# Notebook: a nanobody on a KTSC domain-containing protein

## The starting pose

The target was a KTSC domain-containing protein from Enterobacterales, and the binder was a nanobody. No laboratory measurement lies behind these notes: the structures were computed, and each effect was called from how a structure prediction model rated the interface.

Target sequence: MERYKNLGGTSGVVCYEIAGDAITVEFQDGSAYLYNSMKPGLRAVQQMQQLASTGRGLNSFINTRVRKNYARKLR

Starting nanobody: QVQLVESGGGLVQAGGSLRLSCAVSGRTFSTNAVGWFRQAPGKEREFVATIWWRRGNTLYADSVKGRFTISRDTAKNMVFLQMNSLKIEDTALYYCAVNEDKFQSGYNKPEKYDYWGQGTQVTVSS

The two are predicted to dock like this:
């Protein structure tokens, strides 16, 4: 997984992994979630991939647009 | 629910130190992060520091970096704020607060915290 840059400094996201049409996100509590074209959908995943790579706004996007609409809780 | 009780406040001279404690009780297994905030008379509630419960990562307001240290004792469900090199402008009512939603963002914002203590007064005199 790649470390989230956290350029805003206040994010609960620790790291992520981009793979095809999906992204896995790990939070400060050690939990990790898979997001894909089924949940929350391809448009949302593409936005998440862009925000993850940029290092700013991913947690805010999850908080406001995605919430619990992940495909699978991995751990 | 979650209950928070702050303690350790008091009167201290500028340049002095004080250690605040926050006892977290009730349904504590869902605790994601614990923060300290402060409010001086006539001002908005201001972020001081946050600690993420599981990993122990921390976040500090710029105004307190290098002077304050947040820590936790997971066995006792306690959070501490060690305040060194205190200044008159640190005078405020200090609150601890719990966030239970890991999908939340902006951990320096009071509205992102679900439960709050009653506060403990810190007064710094010259």
């Amino acid at each position: 997984m790649e470390r989230y840059k956290n350029l805003g400094g206040t994010s609960g996201v620790v790291c992520y992994e981009i793979a095809g049409d999906a992204i896995t996100v790990e939070f400060q509590d050690g939990s990790a979630y898979l997001y894909n074209s089924m949940k929350p959908g391809l448009r949302a995943v593409q936005q998440m991939q862009q925000l993850a790579s940029t290092g700013r706004g991913l947690n805010s996007f999850i908080n406001t647009r995605v919430r619990k609409n992940y495909a699978r809780k991995l751990r | 629910q979650v209950q928070l009780v702050e303690s350790g406040g008091g009167l201290v001279q500028a340049g002095g130190s004080l250690r605040l404690s926050c006892a977290v009780s009730g349904r504590t297994f869902s605790t994601n992060a614990v923060g300290w905030f402060r409010q001086a008379p006539g001002k908005e509630r201001e972020f001081v520091a946050t600690i993420w419960w599981r990993r122990g990562n921390t976040l500090y307001a710029d105004s307190v970096k290098g002077r304050f240290t947040i820590s936790r004792d997971t066995a006792k469900n306690m959070v501490f704020l060690q305040m060194n090199s205190l200044k008159i402008e640190d005078t405020a009512l200090y609150y601890c607060a719990v966030n239970e939603d890991k999908f939340q963002s902006g951990y320096n914002k009071p509205e992102k915290y679900d439960y709050w203590g009653q506060g403990t007064q810190v007064t710094v005199s010259s």

Residues are numbered sequentially along each chain shown, not by an antibody scheme.

In the starting model, the nanobody leaned on the target with CDR2 and CDR3. From CDR2, Trp52 lay against target Gly12 and Gln28, Arg54 against Asp29, and Leu59 against Thr10. Arg55 paired with the acid Glu26, and Asn57 hydrogen-bonded to Gln28. From CDR3, Asp101 formed a salt bridge with target Arg67, and Lys102 formed one with Asp29 while also hydrogen-bonding to Ser31 and Tyr33. Phe103 sat among target Phe27, Tyr33, Ile62, Arg67, Lys68 and Tyr70. Beyond it, Gln104 and Ser105 met Asn59 and Asn63, and Asn108 touched Thr10.

## CDR3, from Asp101 to position 106

Step 1 made a single change, D101S, in CDR3. The variant ranked far worse, and the starting design remained the incumbent. Asp101 had held target Arg67 through a salt bridge; with serine there, the model settled on no trustworthy placement. The likely reason is charge: serine is polar but cannot offer arginine a negative partner.

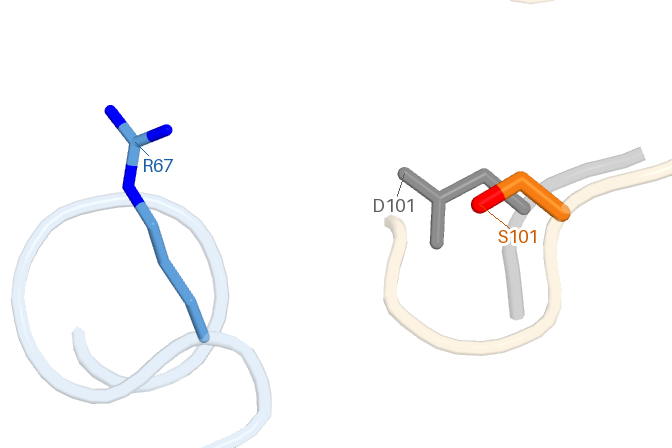
D101S, with the old side chain in gray, the new one in orange and target Arg67 in blue. These views use one predicted model apiece and draw its polar contacts as dashes; the text counts only contacts that most of the models share.

Step 2 combined K102G, S105G and G106S, all in CDR3. Predicted affinity fell sharply, so none was kept. Lys102 had reached Asp29, Ser31 and Tyr33 on the target, Ser105 had rested on Asn59, and Gly106 had only grazed Thr10. The variant had no reliable pose. Losing the lysine's charge beside Asp29 probably mattered, though the three changes were never separated.

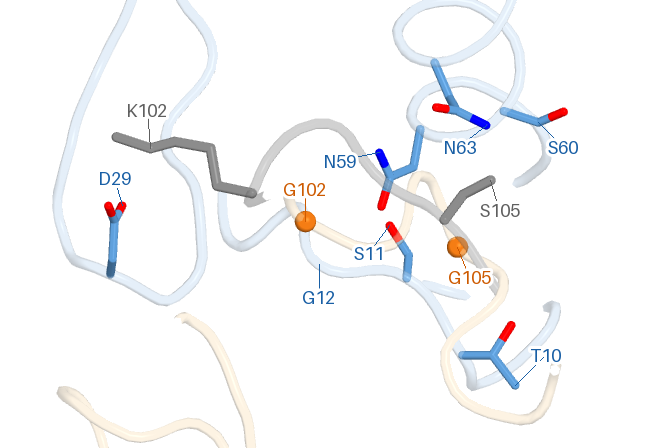
K102G and S105G, the variant laid onto the earlier design's pose, near target Asp29, Asn59, Ser60 and Asn63.

Step 3 brought Q104K and G106N together in CDR3. The pair ranked better than the incumbent and was carried forward. Residue 104 kept its backbone hydrogen bond to target Asn59, but its side chain now lay against Asn63 instead of hydrogen-bonding to it. Asn106 gained a hydrogen bond to Thr10, which glycine, lacking a side chain, could not have made the same way. Ser105 also picked up a hydrogen bond to Ser60, and Tyr107 a backbone-to-backbone one with Thr10, while Arg55 lost its contact with Val14. The new polar contacts may account for the gain, but it belongs to the pair.

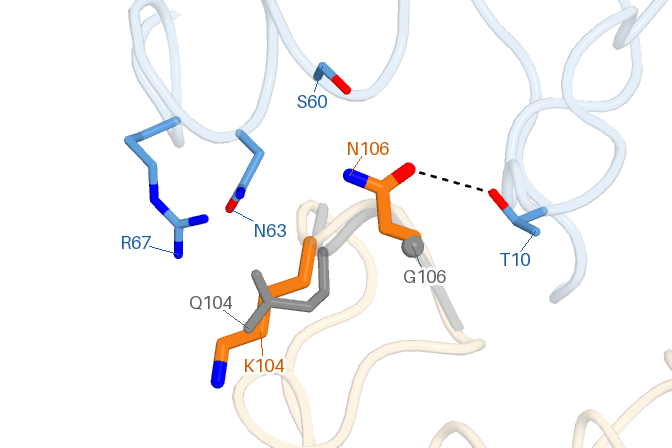
Q104K and G106N, with target Thr10, Ser60, Asn63 and Arg67.

## CDR2 Trp52 and the far end of CDR3

Step 4 joined W52F in CDR2 to K104N and N108R in CDR3. The modelled interface deteriorated badly, and the incumbent stood. Trp52 had covered target Gly12 and Gln28, Lys104 had met Asn59 and Asn63, and Asn108 had touched Thr10; none of these contacts could be read with confidence afterwards. Arginine's bulk and charge may have suited the spot by Thr10 poorly, but the blame cannot be divided among the three.

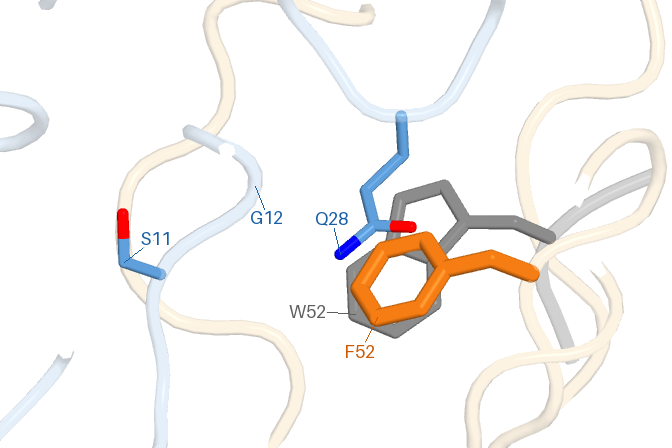
W52F, with target Ser11, Gly12 and Gln28.

## Phe103 and its CDR3 neighbours

Step 5 paired F103Q with N108L. The result ranked far worse and was dropped. Phe103 had been the most widely connected CDR3 residue, touching target Phe27, Tyr33, Ile62, Arg67, Lys68 and Tyr70, with its backbone hydrogen-bonded to Asn59. Glutamine is polar and not aromatic, probably a poor match for those rings and Ile62. Asn108 changed too, so the cause remained shared.

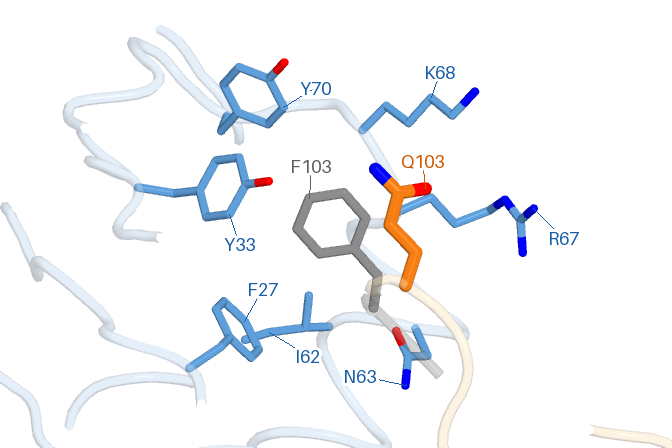
F103Q, with target Phe27, Tyr33, Ile62, Asn63, Arg67, Lys68 and Tyr70.

Step 6 put leucine at two CDR3 positions, F103L and Y107L. Predicted affinity again fell a long way, leaving the incumbent in place. Leucine is greasy like phenylalanine but has no ring, which may be what the aromatic surroundings missed. Tyr107 had contributed a backbone-to-backbone hydrogen bond with target Thr10; no dependable pose showed whether that survived.

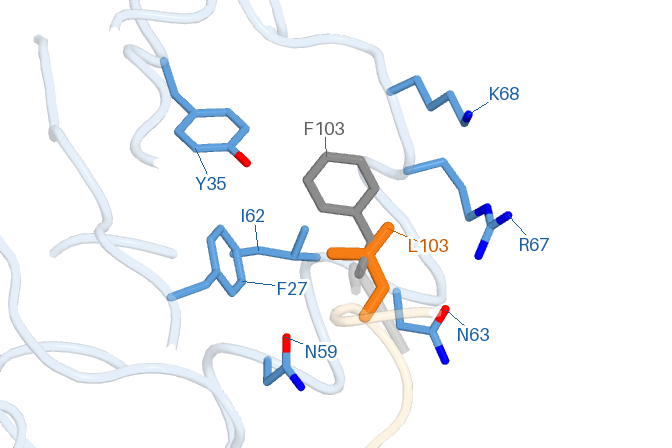
F103L, with target Phe27, Tyr35, Asn59, Ile62, Asn63, Arg67 and Lys68.

Step 7 tried F103G with Y107W. This variant also ranked far worse, and neither change was retained. Glycine removed the whole side chain that had filled the space between target Phe27, Tyr33 and Ile62, a loss that probably weighed heavily. What tryptophan did near Thr10 could not be judged, since the model gave no firm placement.

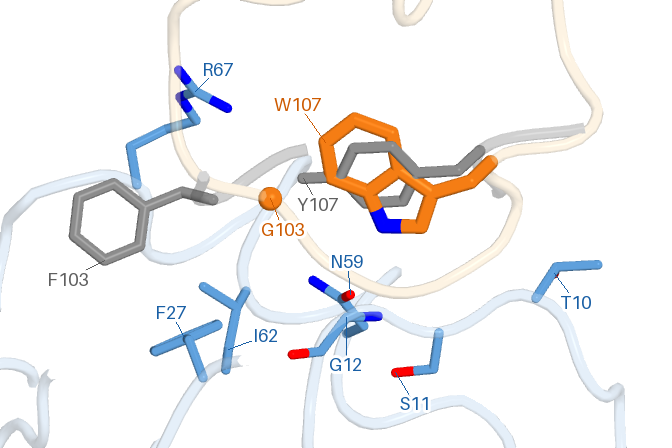
F103G and Y107W, the variant laid onto the earlier design's pose, near target Thr10, Phe27, Asn59, Ile62 and Arg67.

## CDR1 Asn32 and the polar stretch of CDR3

Step 8 combined N32G in CDR1 with S105A and N106S in CDR3. The modelled interface was much poorer, and the incumbent held. Asn32 had only brushed target Asp29. Ser105, by contrast, had lain on Asn59 and hydrogen-bonded to Ser60, and Asn106 had hydrogen-bonded to Thr10. Alanine has no hydroxyl with which to replace serine's bond, one plausible cost among three changes.

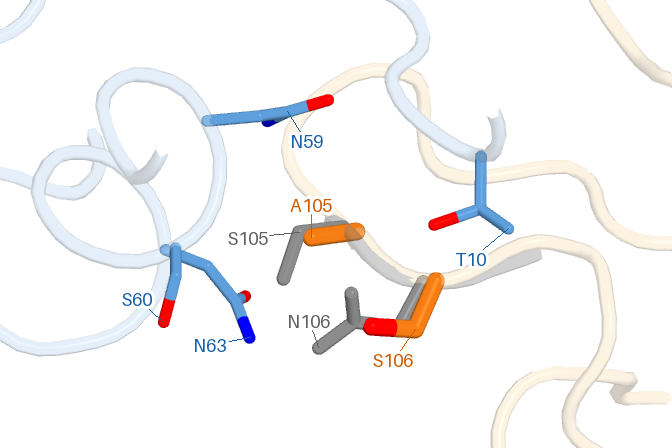
S105A and N106S, with target Thr10, Asn59, Ser60 and Asn63.

Step 9 changed two neighbours in CDR3, D101E and F103V. The outcome was a far worse ranking, so both were discarded. Glutamate keeps the negative charge that had paired with target Arg67, but is longer; valine is nonpolar, but smaller than phenylalanine and without a ring. The lost ring is the likelier problem, though this pair cannot show whether glutamate would do at 101.

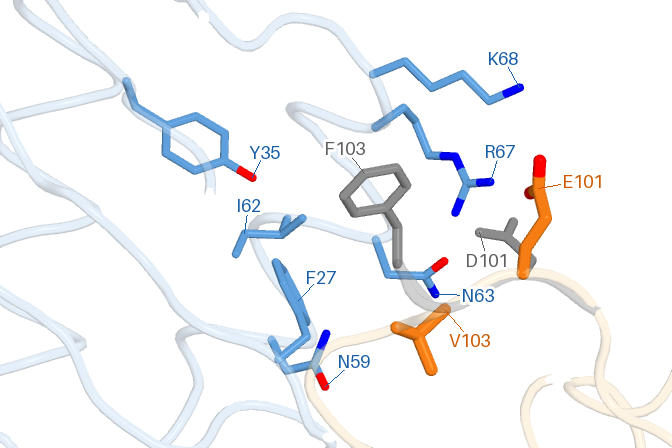
F103V and D101E, the variant laid onto the earlier design's pose, near target Phe27, Ile62, Arg67 and Lys68.

Step 10 set N32V in CDR1 beside F103Y in CDR3. Predicted affinity dropped severely, and the incumbent was unchanged. Tyrosine keeps the ring and adds a hydroxyl, so the extra size and polarity may have been unwelcome where Phe103 had sat against target Phe27 and Ile62. Valine at 32 replaced a residue with little contact, but its share was not isolated.

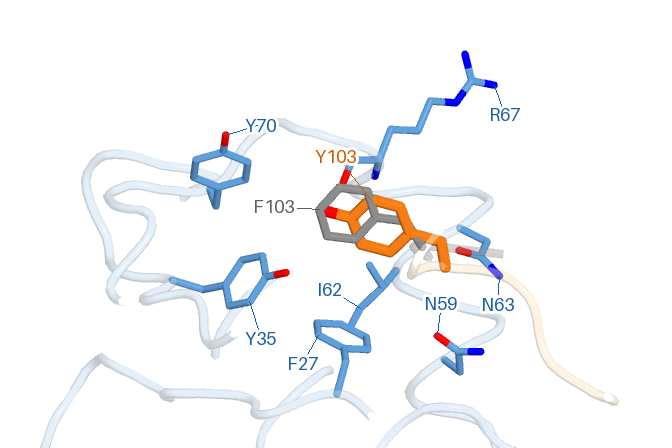
F103Y, with target Phe27, Tyr35, Asn59, Ile62, Asn63, Arg67 and Tyr70.

Step 11 was a lone change in CDR3, S105D. It ranked better and became part of the incumbent. Ser105 had rested on target Asn59 and hydrogen-bonded to Ser60; Asp105 lay against both and hydrogen-bonded to Asn63 instead. An acidic side chain plausibly suits this polar patch of asparagines and serine, and here the gain can be credited to one residue.

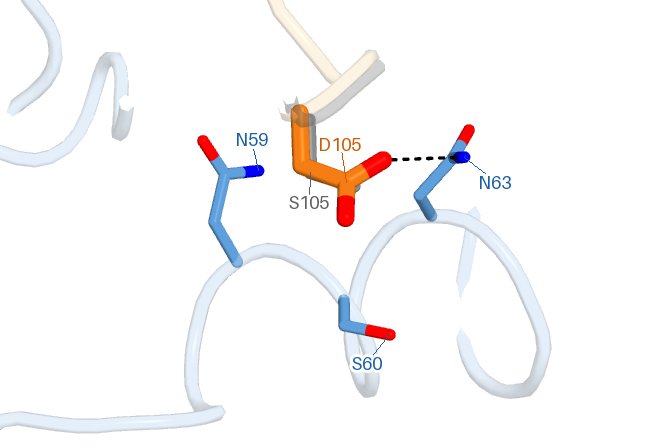
S105D, with target Asn59, Ser60 and Asn63.

## CDR2 from Trp52 to residue 59, with CDR3 alongside

Step 12 coupled W52F in CDR2 with N108G in CDR3. The variant ranked far worse and was set aside, although this time its pose was readable. Phe52 still covered target Gly12 and Gln28, while Gly108 kept only a trace of the contact with Thr10. Asp105 gained contacts with Ser11, Gly12 and Asn59, but Arg55 lost its salt bridge with Glu26 and Phe103 its backbone hydrogen bond to Asn59. Those losses may have contributed; the contacts do not settle which mattered.

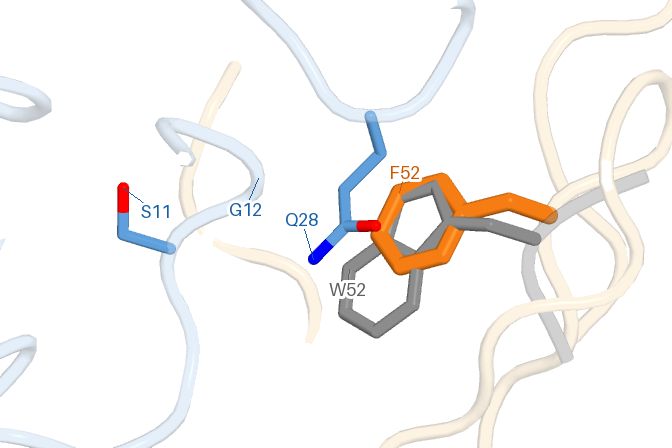
W52F, with target Ser11, Gly12 and Gln28.

Step 13 matched R55H in CDR2 with D105L in CDR3. The modelled interface deteriorated severely, and the incumbent stayed. Arg55 had paired with target Glu26 and lain on Gln28; Asp105 had met Asn59, Ser60 and Asn63. Leucine cannot hydrogen-bond through its side chain, so it was probably a poor fit for that polar patch, though the histidine may have shared in the loss.

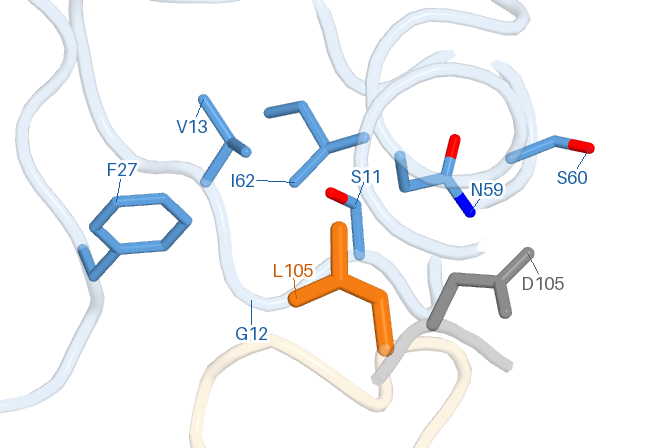
D105L, with target Ser11, Gly12, Asn59, Ser60 and Ile62.

Step 14 altered three CDR2 residues, R54H, R55L and L59I. Together they ranked better, and all three were carried forward. His54 still lay on target Asp29, Leu55 on Gln28 and Ile59 on Thr10, while Trp52 added contact with Ser11. The salt bridge from residue 55 to Glu26 was gone, so that bond was evidently not essential to the prediction. The contacts do not otherwise explain the gain.

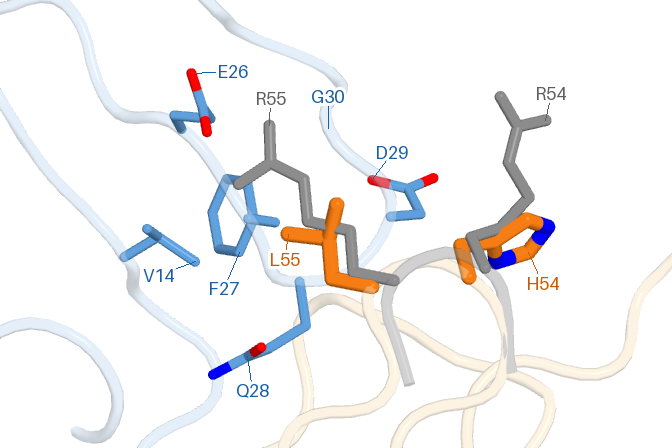
R55L and R54H, with target Val14, Glu26, Phe27, Gln28, Asp29 and Gly30.

## Phe103, CDR2 and position 105

Step 15 tested F103Y alone. It ranked far worse, and phenylalanine stayed. Phe103 had kept its place among target Phe27, Tyr33, Ile62, Arg67, Lys68 and Tyr70, and the model found no dependable pose for tyrosine. With nothing else altered, the added hydroxyl is the only chemical difference, and it probably sat badly in these largely nonpolar surroundings.

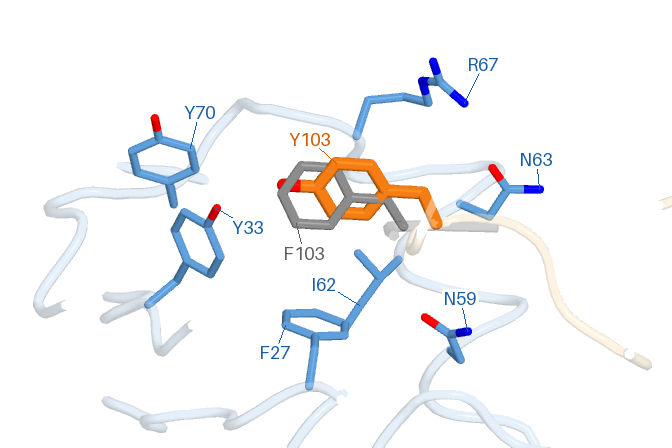
F103Y, with target Phe27, Tyr33, Asn59, Ile62, Asn63, Arg67 and Tyr70.

Step 16 grouped W52F and L55M in CDR2 with K112T in CDR3. Predicted affinity rose, and all three joined the incumbent. Phe52 kept target Gly12 and Gln28 but gave up Ser11; Met55 held Gln28 and added Val14, perhaps helped by its longer nonpolar side chain. Lys112 had only skimmed Asn63, and Thr112 had no steady contact. Asn57, Phe103 and Asn106 each lost a contact elsewhere, so the contacts only partly explain the improvement.

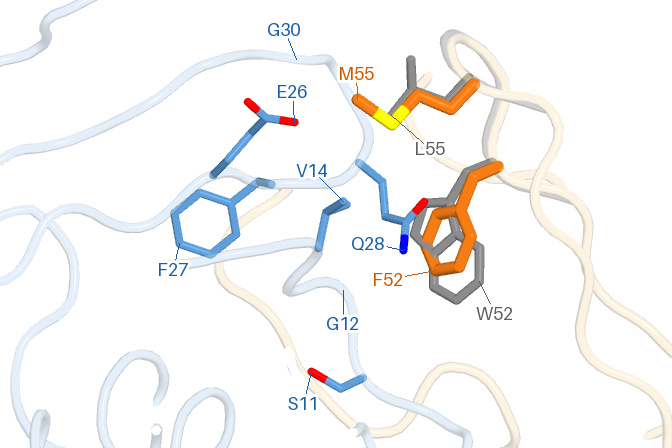
L55M and W52F, with target Ser11, Gly12, Val14, Glu26, Phe27 and Gln28.

Step 17 combined F103L and D105S in CDR3. The pair ranked far worse, and the incumbent was untouched. Phe103 had still faced target Phe27, Tyr33, Ile62, Lys68 and Tyr70, and Asp105 had still met Asn59, Ser60 and Asn63. Loss of the aromatic ring is the probable main cost, since serine at 105 had been tolerated in earlier designs.

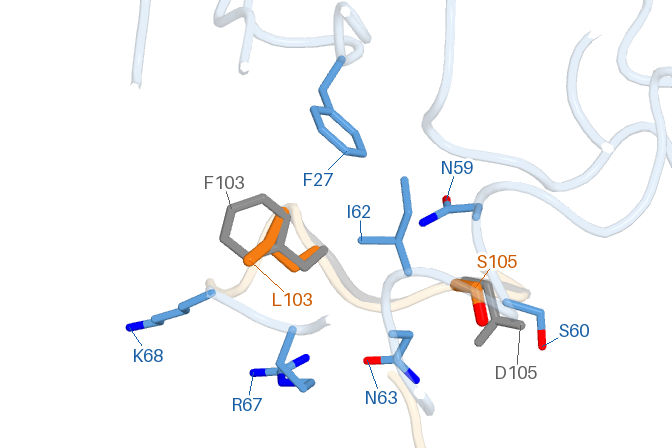
F103L and D105S, with target Phe27, Asn59, Ser60, Ile62, Asn63, Arg67 and Lys68.

The overall best was therefore the design from step 16, which ranked far better than the start. It carried W52F, R54H, R55M, L59I, Q104K, S105D, G106N and K112T.

Final nanobody: QVQLVESGGGLVQAGGSLRLSCAVSGRTFSTNAVGWFRQAPGKEREFVATIFWHMGNTIYADSVKGRFTISRDTAKNMVFLQMNSLKIEDTALYYCAVNEDKFKDNYNKPETYDYWGQGTQVTVSS

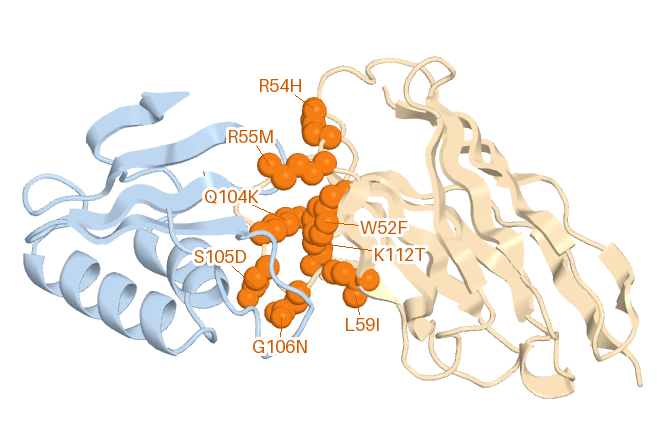
The whole final complex, target in pale blue and binder in pale orange, with the side chains that differ from the start as orange spheres.

## What this target wants from a binder

The predictions favor a CDR3 anchored by phenylalanine at 103, facing target Phe27, Tyr33, Ile62 and Tyr70. Every replacement tried there ranked far worse, and tyrosine did so on its own. Beside it, they favor aspartate at 101 for Arg67: serine alone failed, while glutamate was tried only alongside another change. Lysine at 102 suits Asp29, though its one replacement also came in a group.

At 105, a small polar or acidic side chain fits Asn59, Ser60 and Asn63, with aspartate preferred over serine; glycine, alanine and leucine all appeared in poor combinations. Lysine at 104 and asparagine at 106 improved the prediction as a pair. Asparagine at 108 is best left alone, since arginine, leucine and glycine each featured in failures, never singly.

CDR2 looks more forgiving. Histidine at 54, methionine at 55 and isoleucine at 59 were all accepted, and the salt bridge to Glu26 proved dispensable. Phenylalanine at 52 depended on its company, failing in two combinations before succeeding in a third. What to avoid, then, is trading away the ring at 103 or the acid at 101, or placing a greasy side chain at 105.